Substitutions in a minibinder against the chaperone NapD

A tryptophan close to the end of the NapD chain was the most distinctive residue of this binding site, offering a broad aromatic ring from an otherwise largely polar tail. The target, the chaperone NapD from Pseudomonadota, was paired with a 94-residue minibinder. All structures and binding outcomes described here came from computation, and none was measured.

Target sequence: MSHEQTEDEGYIGCIVGAVVQLKPDTATETGQQLAACAGVEIHGEDEQSRLVITMEAATSKAALKLTEQIQNMDGVLSVTPVYQHCEENQQQDQQGGWKWR

Starting binder sequence: QLRIELDDGHAANLRVIRRRRSREGLWQAAFLFRARGDDAEEEAERVERELRRRLRDYVREESGRDDVRVRIRRRGITLGDLSIFLFVLRAEPQ

Folding the sequences together gives this model.
Amino acid sequence: MSHEQTEDEGYIGCIVGAVVQLKPDTATETGQQLAACAGVEIHGEDEQSRLVITMEAATSKAALKLTEQIQNMDGVLSVTPVYQHCEENQQQDQQGGWKWR
Amino acid sequence: QLRIELDDGHAANLRVIRRRRSREGLWQAAFLFRARGDDAEEEAERVERELRRRLRDYVREESGRDDVRVRIRRRGITLGDLSIFLFVLRAEPQ
């Protein structure tokens, strides 16, 4: 019966949900490159080489940089952010979390 | 990860993004929920109800106050039959 004492207390500053359109010819290779990017998680894809991803970054500036990096990858046609949540101005907030019972 | 039981008997697994107390005393949380199928929005609504109940109960117990205000914002992406929802929660005793 372990307690959740860990990283769910760590606050990522930003999370961005986005759709990425890949070039179909190289989609498998590009998807592998995308999955290797720090802070990026691929949640699924459709039959038209579009991926749903989330991007996690410490600040909104870092999230923007990550978005631009992805847009510039060979084989990426577009990145369309759909939602974003950022709380980077709370560096003086309590560290640590609260736990469900 | 957080596993919750919904009022229809199914379970949902949520990825925990955040749980903290703000400097102003708010309990804050954020979760991701992945769902498939035509009923994904219905499932998200059930998740939202359960998250609201659990957060309110937790804050009541921790604060000793009965009157607790909970606010939840839900945002989603749907691609084909896959939906990814972000829930952002805030709670505070009145």
């Amino acid at each position: 019966m372990s307690h959740e004492q860990t990283e769910d207390e760590g606050y990522i500053g930003c999370i961005v949900g986005a759709v990425v359109q890949l070039k179909p010819d190289t989609a498998t290779e590009t998807g592998q490159q995308l999955a290797a990017c720090a802070g990026v998680e691929i949640h699924g894809e459709d039959e038209q080489s579009r991926l749903v991803i989330t991007m996690e970054a410490a600040t909104s500036k870092a999230a923007l940089k990550l978005t631009e990096q992805i847009q510039n990858m060979d084989g990426v046609l577009s990145v369309t952010p759909v939602y974003q949540h950022c709380e980077e101005n709370q560096q003086q907030d309590q560290q640590g979390g609260w736990k469900w019972r | 990860q957080l596993r919750i039981e919904l009022d229809d008997g199914h379970a949902a697994n949520l990825r925990v993004i955040r749980r903290r107390r703000s400097r102003e005393g708010l309990w804050q949380a954020a979760f991701l929920f992945r769902a498939r199928g035509d009923d994904a929005e219905e499932e998200a609504e059930r998740v939202e109800r359960e998250l609201r109940r659990r957060l309110r109960d937790y804050v009541r117990e921790e604060s000793g106050r009965d009157d607790v205000r909970v606010r939840i914002r839900r945002r989603g992406i749907t691609l084909g039959d896959l939906s990814i929802f972000l829930f952002v929660l805030r709670a505070e005793p009145q």

That tryptophan, target W98, and its neighbor W100 lay against the binder's second and third strands and its helix. The binder's fourth and fifth strands covered the target's sheet, including I15, H43, V52 and Y83. Each variant carried one substitution in the binder and was compared with the reference, meaning the best design up to that point, beginning with the starting sequence.

Variant 1. R21Y left predicted affinity essentially unchanged. In the binder's second strand, R21 had only grazed target D93 and W98, and the tyrosine made similarly faint contact with Q94 and G96. A few interactions came and went elsewhere, including a new salt bridge from binder R20 to target E87. Neither side chain engaged the tail firmly, which probably explains why trading a charge for a ring mattered so little. The substitution was not kept.

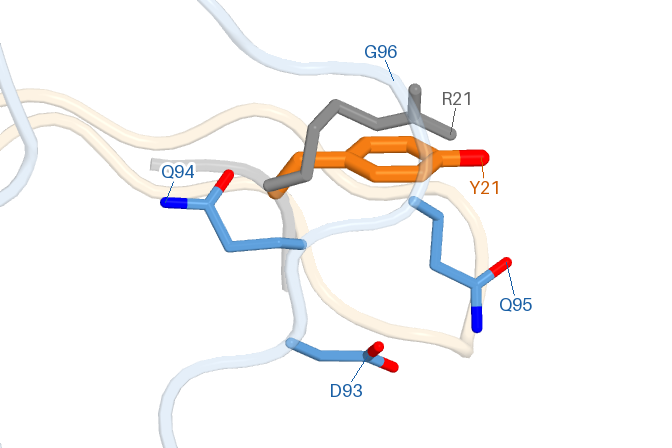
R21Y near target D93, Q94, Q95 and G96, with the old side chain in gray, the new one in orange and target residues in blue. Dashes in these pictures mark polar contacts in a single prediction; the description keeps to bonds found in a majority of the models.

Variant 2. With R20P, predicted affinity stayed about level. The second-strand arginine had rested against target Y11, formed a salt bridge with D93 and made a backbone hydrogen bond to W98. Proline, which has neither a charge nor a backbone NH, gave up these interactions and lay against W98 and W100 as the binder shifted. The new nonpolar contacts may have offset the losses, but the reference remained as it was.

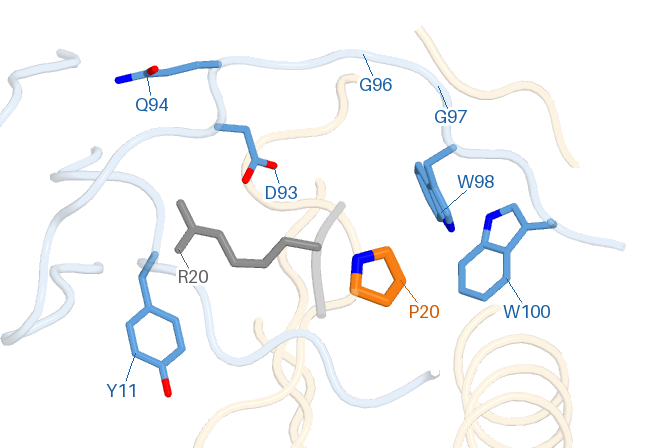
R20P with target Y11, D93, W98 and W100 among the surrounding residues.

Variant 3. R21D made no appreciable difference to predicted binding. The aspartate had no consistent contact with the target, where arginine had been only loosely associated with D93 and W98. Since a positive, an aromatic and a negative side chain all fared alike, position 21 appeared to contribute little. Arginine stayed.

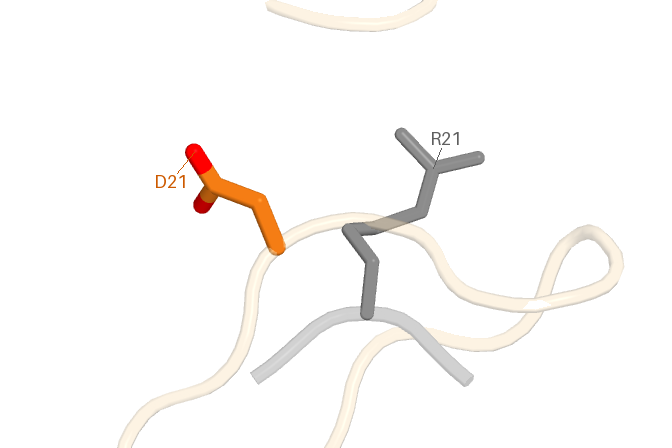
R21D with the old binder superimposed on the new pose, and no target residue near enough to be shown.

Variant 4. A29S was predicted to bind about as well as the reference. Alanine in the binder's third strand had touched target W98, and serine did the same, although the hydrogen bond from binder R19 to the W98 backbone disappeared. Serine is only slightly larger than alanine, so it presumably fitted beside the ring without its hydroxyl adding anything useful. It was not carried forward.

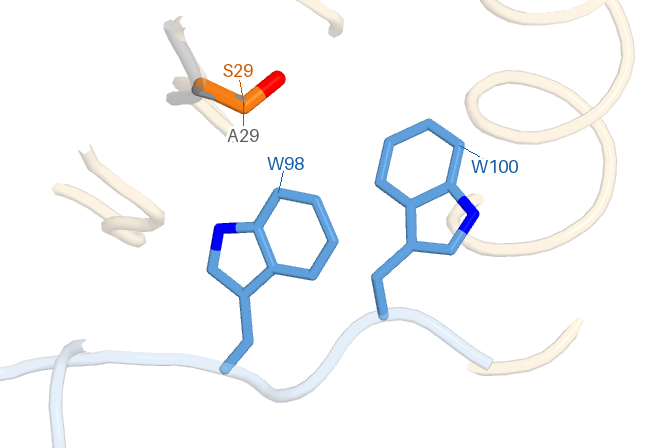
A29S beside target W98 and W100.

Variant 5. W27Y had little effect on predicted affinity. Both the old tryptophan and the new tyrosine, in the binder's third strand, lay against target W98. Backbone hydrogen bonds from binder R20 and Q28 to W98 dropped out, as did the salt bridge between binder E62 and target R101, with no evident cost. A smaller aromatic ring seemed sufficient here, but it offered no advantage and the reference kept W27.

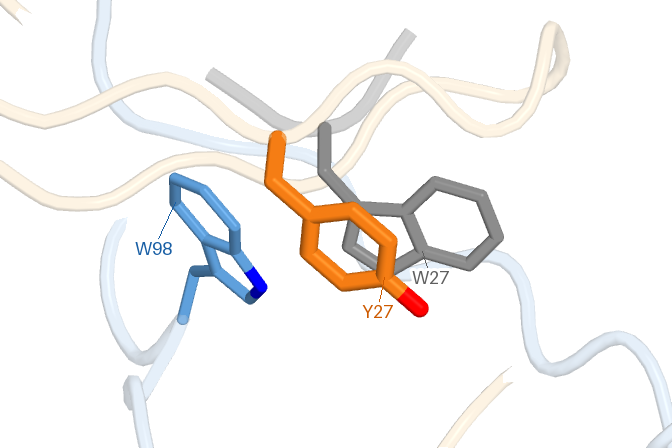
W27Y next to target W98.

Variant 6. After R20S, predicted affinity was much the same. Serine preserved the backbone hydrogen bond to target W98 but lost the arginine's contact with Y11 and its salt bridge to D93. Nearby, binder R21 and R23 picked up contacts with target W98 and Q90. Together with the proline result, this suggested that the D93 salt bridge was dispensable, as exposed ion pairs often are when water competes for both partners. The reference did not change.

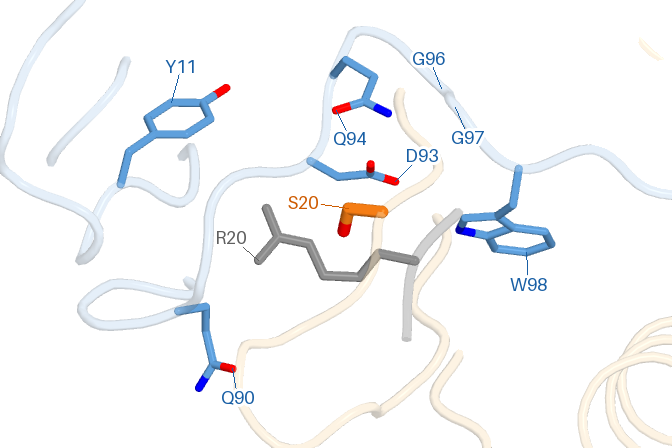
R20S with target Y11, Q90, D93 and W98 among the nearby residues.

Variant 7. Q1R was predicted neither to strengthen nor to weaken binding. This residue sat at the binder's N-terminus, and neither glutamine nor arginine held a stable contact with the target. A positive charge might seem suited to a target with many acidic residues, but here it found no lasting partner. The starting design remained the reference.

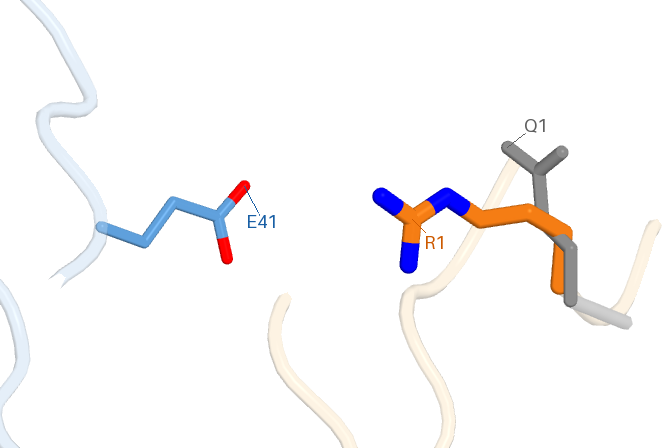
Q1R and target E41.

Variant 8. G76A increased predicted affinity. In the binder's fourth strand, glycine and alanine alike made only marginal contact with target V82 and Y83. No interaction was gained, while binder R18 and R20 lost touch with target Y11 and the E62 salt bridge to target R101 went missing, so the contacts did not explain the result. One possibility is that alanine, which restricts the backbone more than glycine does, steadied the strand carrying binder R75, I77 and L79. This variant became the reference.

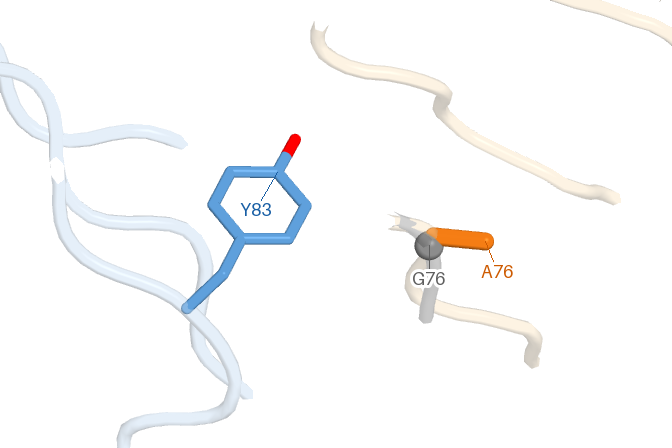
G76A beside target Y83.

Variant 9. With D57P, predicted affinity was lower. Neither residue had a steady contact with the target, but position 57 lay in the binder's helix, where proline removes a backbone hydrogen bond donor and tends to cause a bend. The binder shifted, its L2 and R54 lost contact with target W100, and its R19 lost contact with W98. The likely cause was a disturbance of the helix that supported the target's tail. The substitution was discarded.

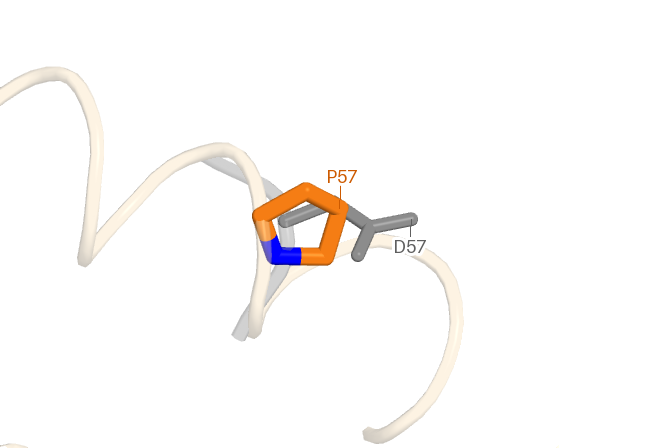
D57P with the old binder overlaid on the new pose, and no target residue within drawing range.

Variant 10. L82F was predicted to weaken binding greatly. Leucine in the binder's fifth strand had rested against target H43, whereas phenylalanine lay along G44, E45 and D46 and the pose moved. Binder I77 lost its contacts with target A18 and Y83, and binder R15 lost its salt bridge to E56. The larger, rigid ring probably could not fit where leucine had, and so displaced neighboring parts of the interface. Leucine was retained.

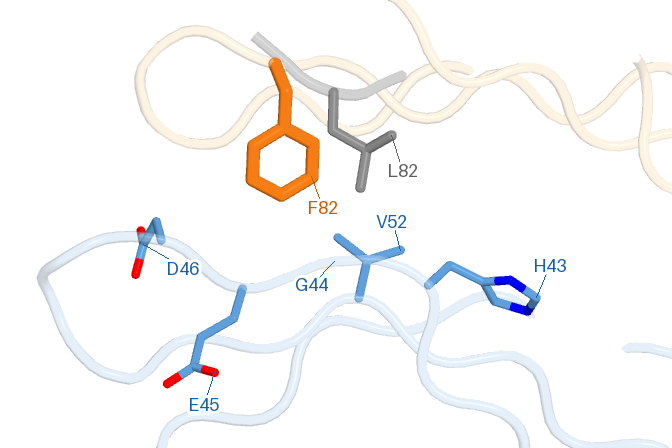
L82F with target H43, G44, E45, D46 and V52.

Variant 11. I17V left predicted affinity close to that of the reference. Isoleucine in the binder's second strand had touched target I15, and valine touched both I12 and I15. Binder L32 also gained a contact with target T54. Valine is simply isoleucine with one methyl group fewer, and it preserved the hydrophobic character of the contact. The additional neighbors brought no clear benefit, and it was not adopted.

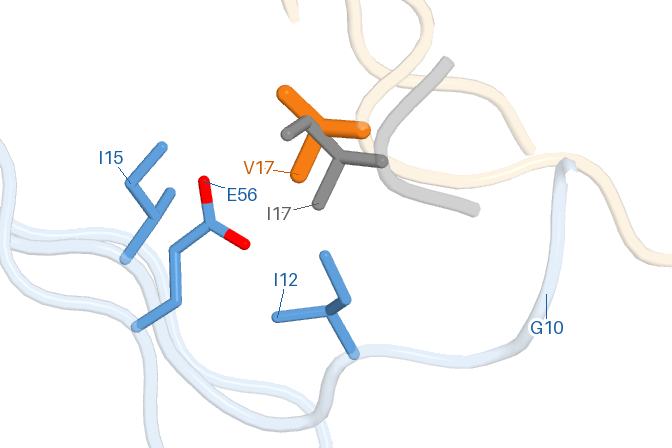
I17V near target G10, I12, I15 and E56.

Variant 12. L86E sharply decreased predicted affinity. From the binder's fifth strand, leucine had spanned target I15 and Y83, while glutamate kept only the contact with Y83. Losing the nonpolar contact with I15 was probably costly, and placing a carboxylate against a hydrophobic surface may have added a penalty for shedding its water. New interactions with target K99 and W100 elsewhere did not make up for the change, and the variant was set aside.

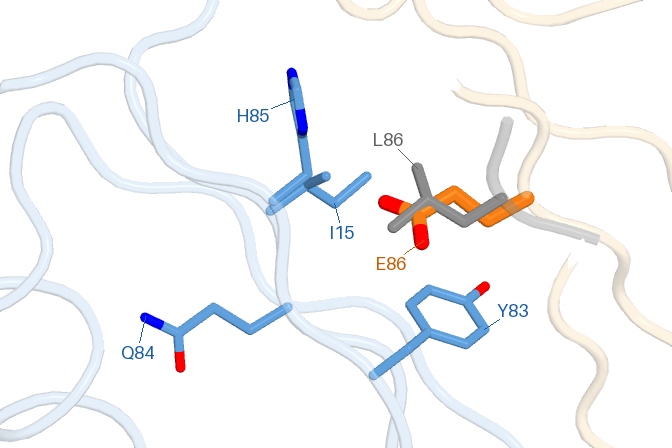
L86E with target I15, Y83, Q84 and H85.

Variant 13. For I17L, the prediction showed no real change in affinity. Leucine met target I15 just as isoleucine had, and the other contacts were undisturbed. With isoleucine, valine and leucine performing alike, this second-strand position seemed to accept aliphatic side chains of varied shape. The reference kept I17.

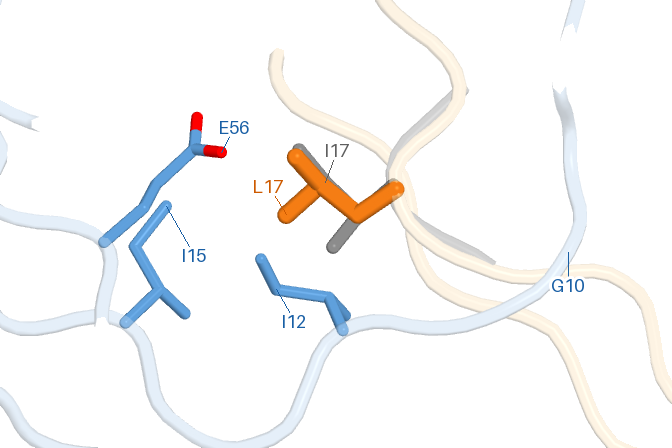
I17L near target G10, I12, I15 and E56.

Variant 14. L86V gave a much lower predicted affinity. Like glutamate, valine stayed against target Y83 but lost I15. Binder L32 also parted from I15, and binder I77 from target A18 and Y83. Because valine is nonpolar, an unwelcome charge could not account for both results at this position. The shared loss suggested that the site needed a hydrophobic side chain long enough to reach I15 as well as Y83, and L86 stayed in place.

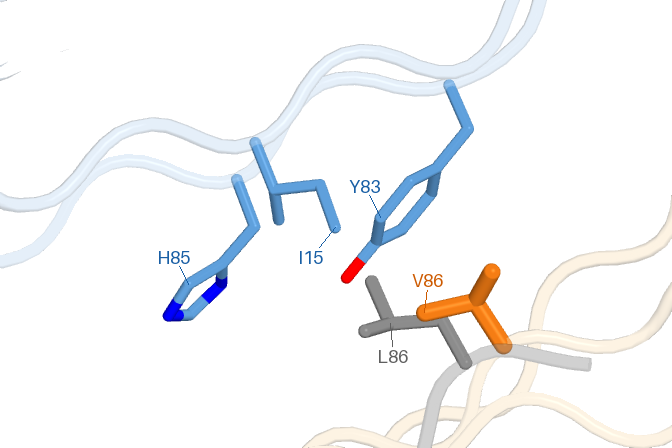
L86V with target I15, Y83 and H85.

Variant 15. With L79R, predicted affinity fell steeply. Leucine in the binder's fourth strand had nestled among target E45, D46, R50, L51 and V52. Arginine kept only V52 from that group and reached V19 instead, forming no salt bridge with either acidic residue. Despite its charged rim, this spot apparently suited a compact nonpolar group, and target R50 may also have repelled the new charge. The substitution was not kept.

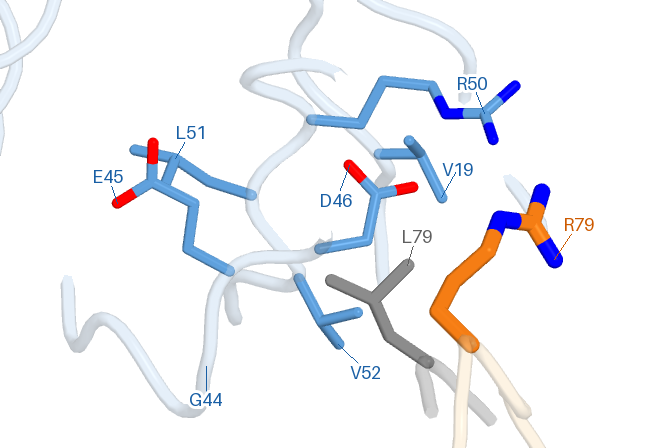
L79R with target V19, E45, D46, R50, L51 and V52 among the residues shown.

Variant 16. I77V was predicted to strengthen binding. Valine in the binder's fourth strand touched the same target residues as isoleucine had: G17, A18, V52, V82 and Y83. Elsewhere, binder I84 gained a backbone hydrogen bond to Y83, while binder I17 lost its contact with target I15. Removing a methyl group may have let the two proteins settle closer at this spot, allowing the hydrogen bond to form without sacrificing the valine's hydrophobic contacts. This variant became the reference.

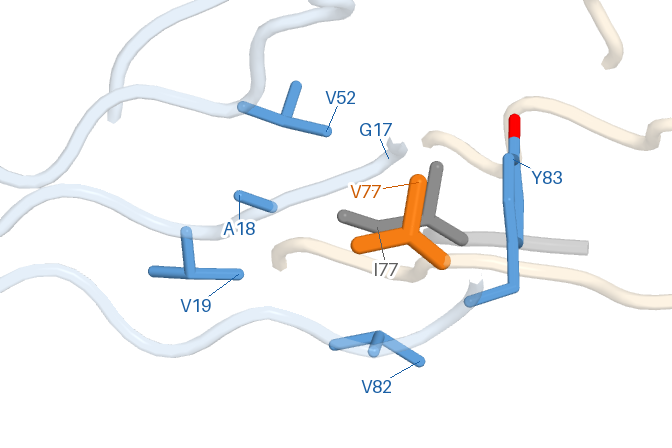
I77V against target G17, A18, V19, V52, V82 and Y83.

The best design overall carried G76A+I77V. Its predicted affinity was far higher than that of the starting design, and its interface was modelled with confidence.

Final binder sequence: QLRIELDDGHAANLRVIRRRRSREGLWQAAFLFRARGDDAEEEAERVERELRRRLRDYVREESGRDDVRVRIRRRAVTLGDLSIFLFVLRAEPQ

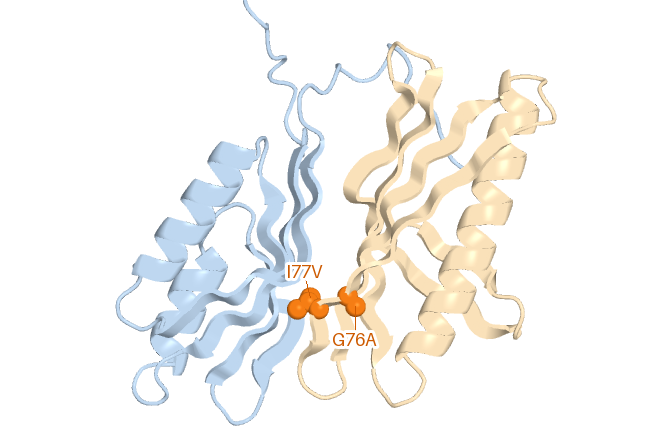
The whole final complex, with the target in pale blue, the binder in pale orange and the side chains that differ from the start as orange spheres.

Taken together, the predictions favored a close, nonpolar fit between the binder's fourth and fifth strands and the target's sheet. They preferred leucine at binder position 79 beside target L51 and V52, at 82 beside H43, and at 86 across I15 and Y83. Valine was favored over isoleucine at 77, facing target G17, A18 and V82, and alanine over glycine at 76. Target W98 and W100 remained enclosed by binder residues such as W27, F31, L55 and Y58, where conservative changes at 27 and 29 were tolerated. Positions 1, 17, 20 and 21 also accepted the alternatives tried, without a predicted gain. The changes to avoid, according to the predictions, were a charged residue at 79 or 86, a shorter side chain at 86, an aromatic ring at 82, and a proline in the helix that supported the target's tryptophans.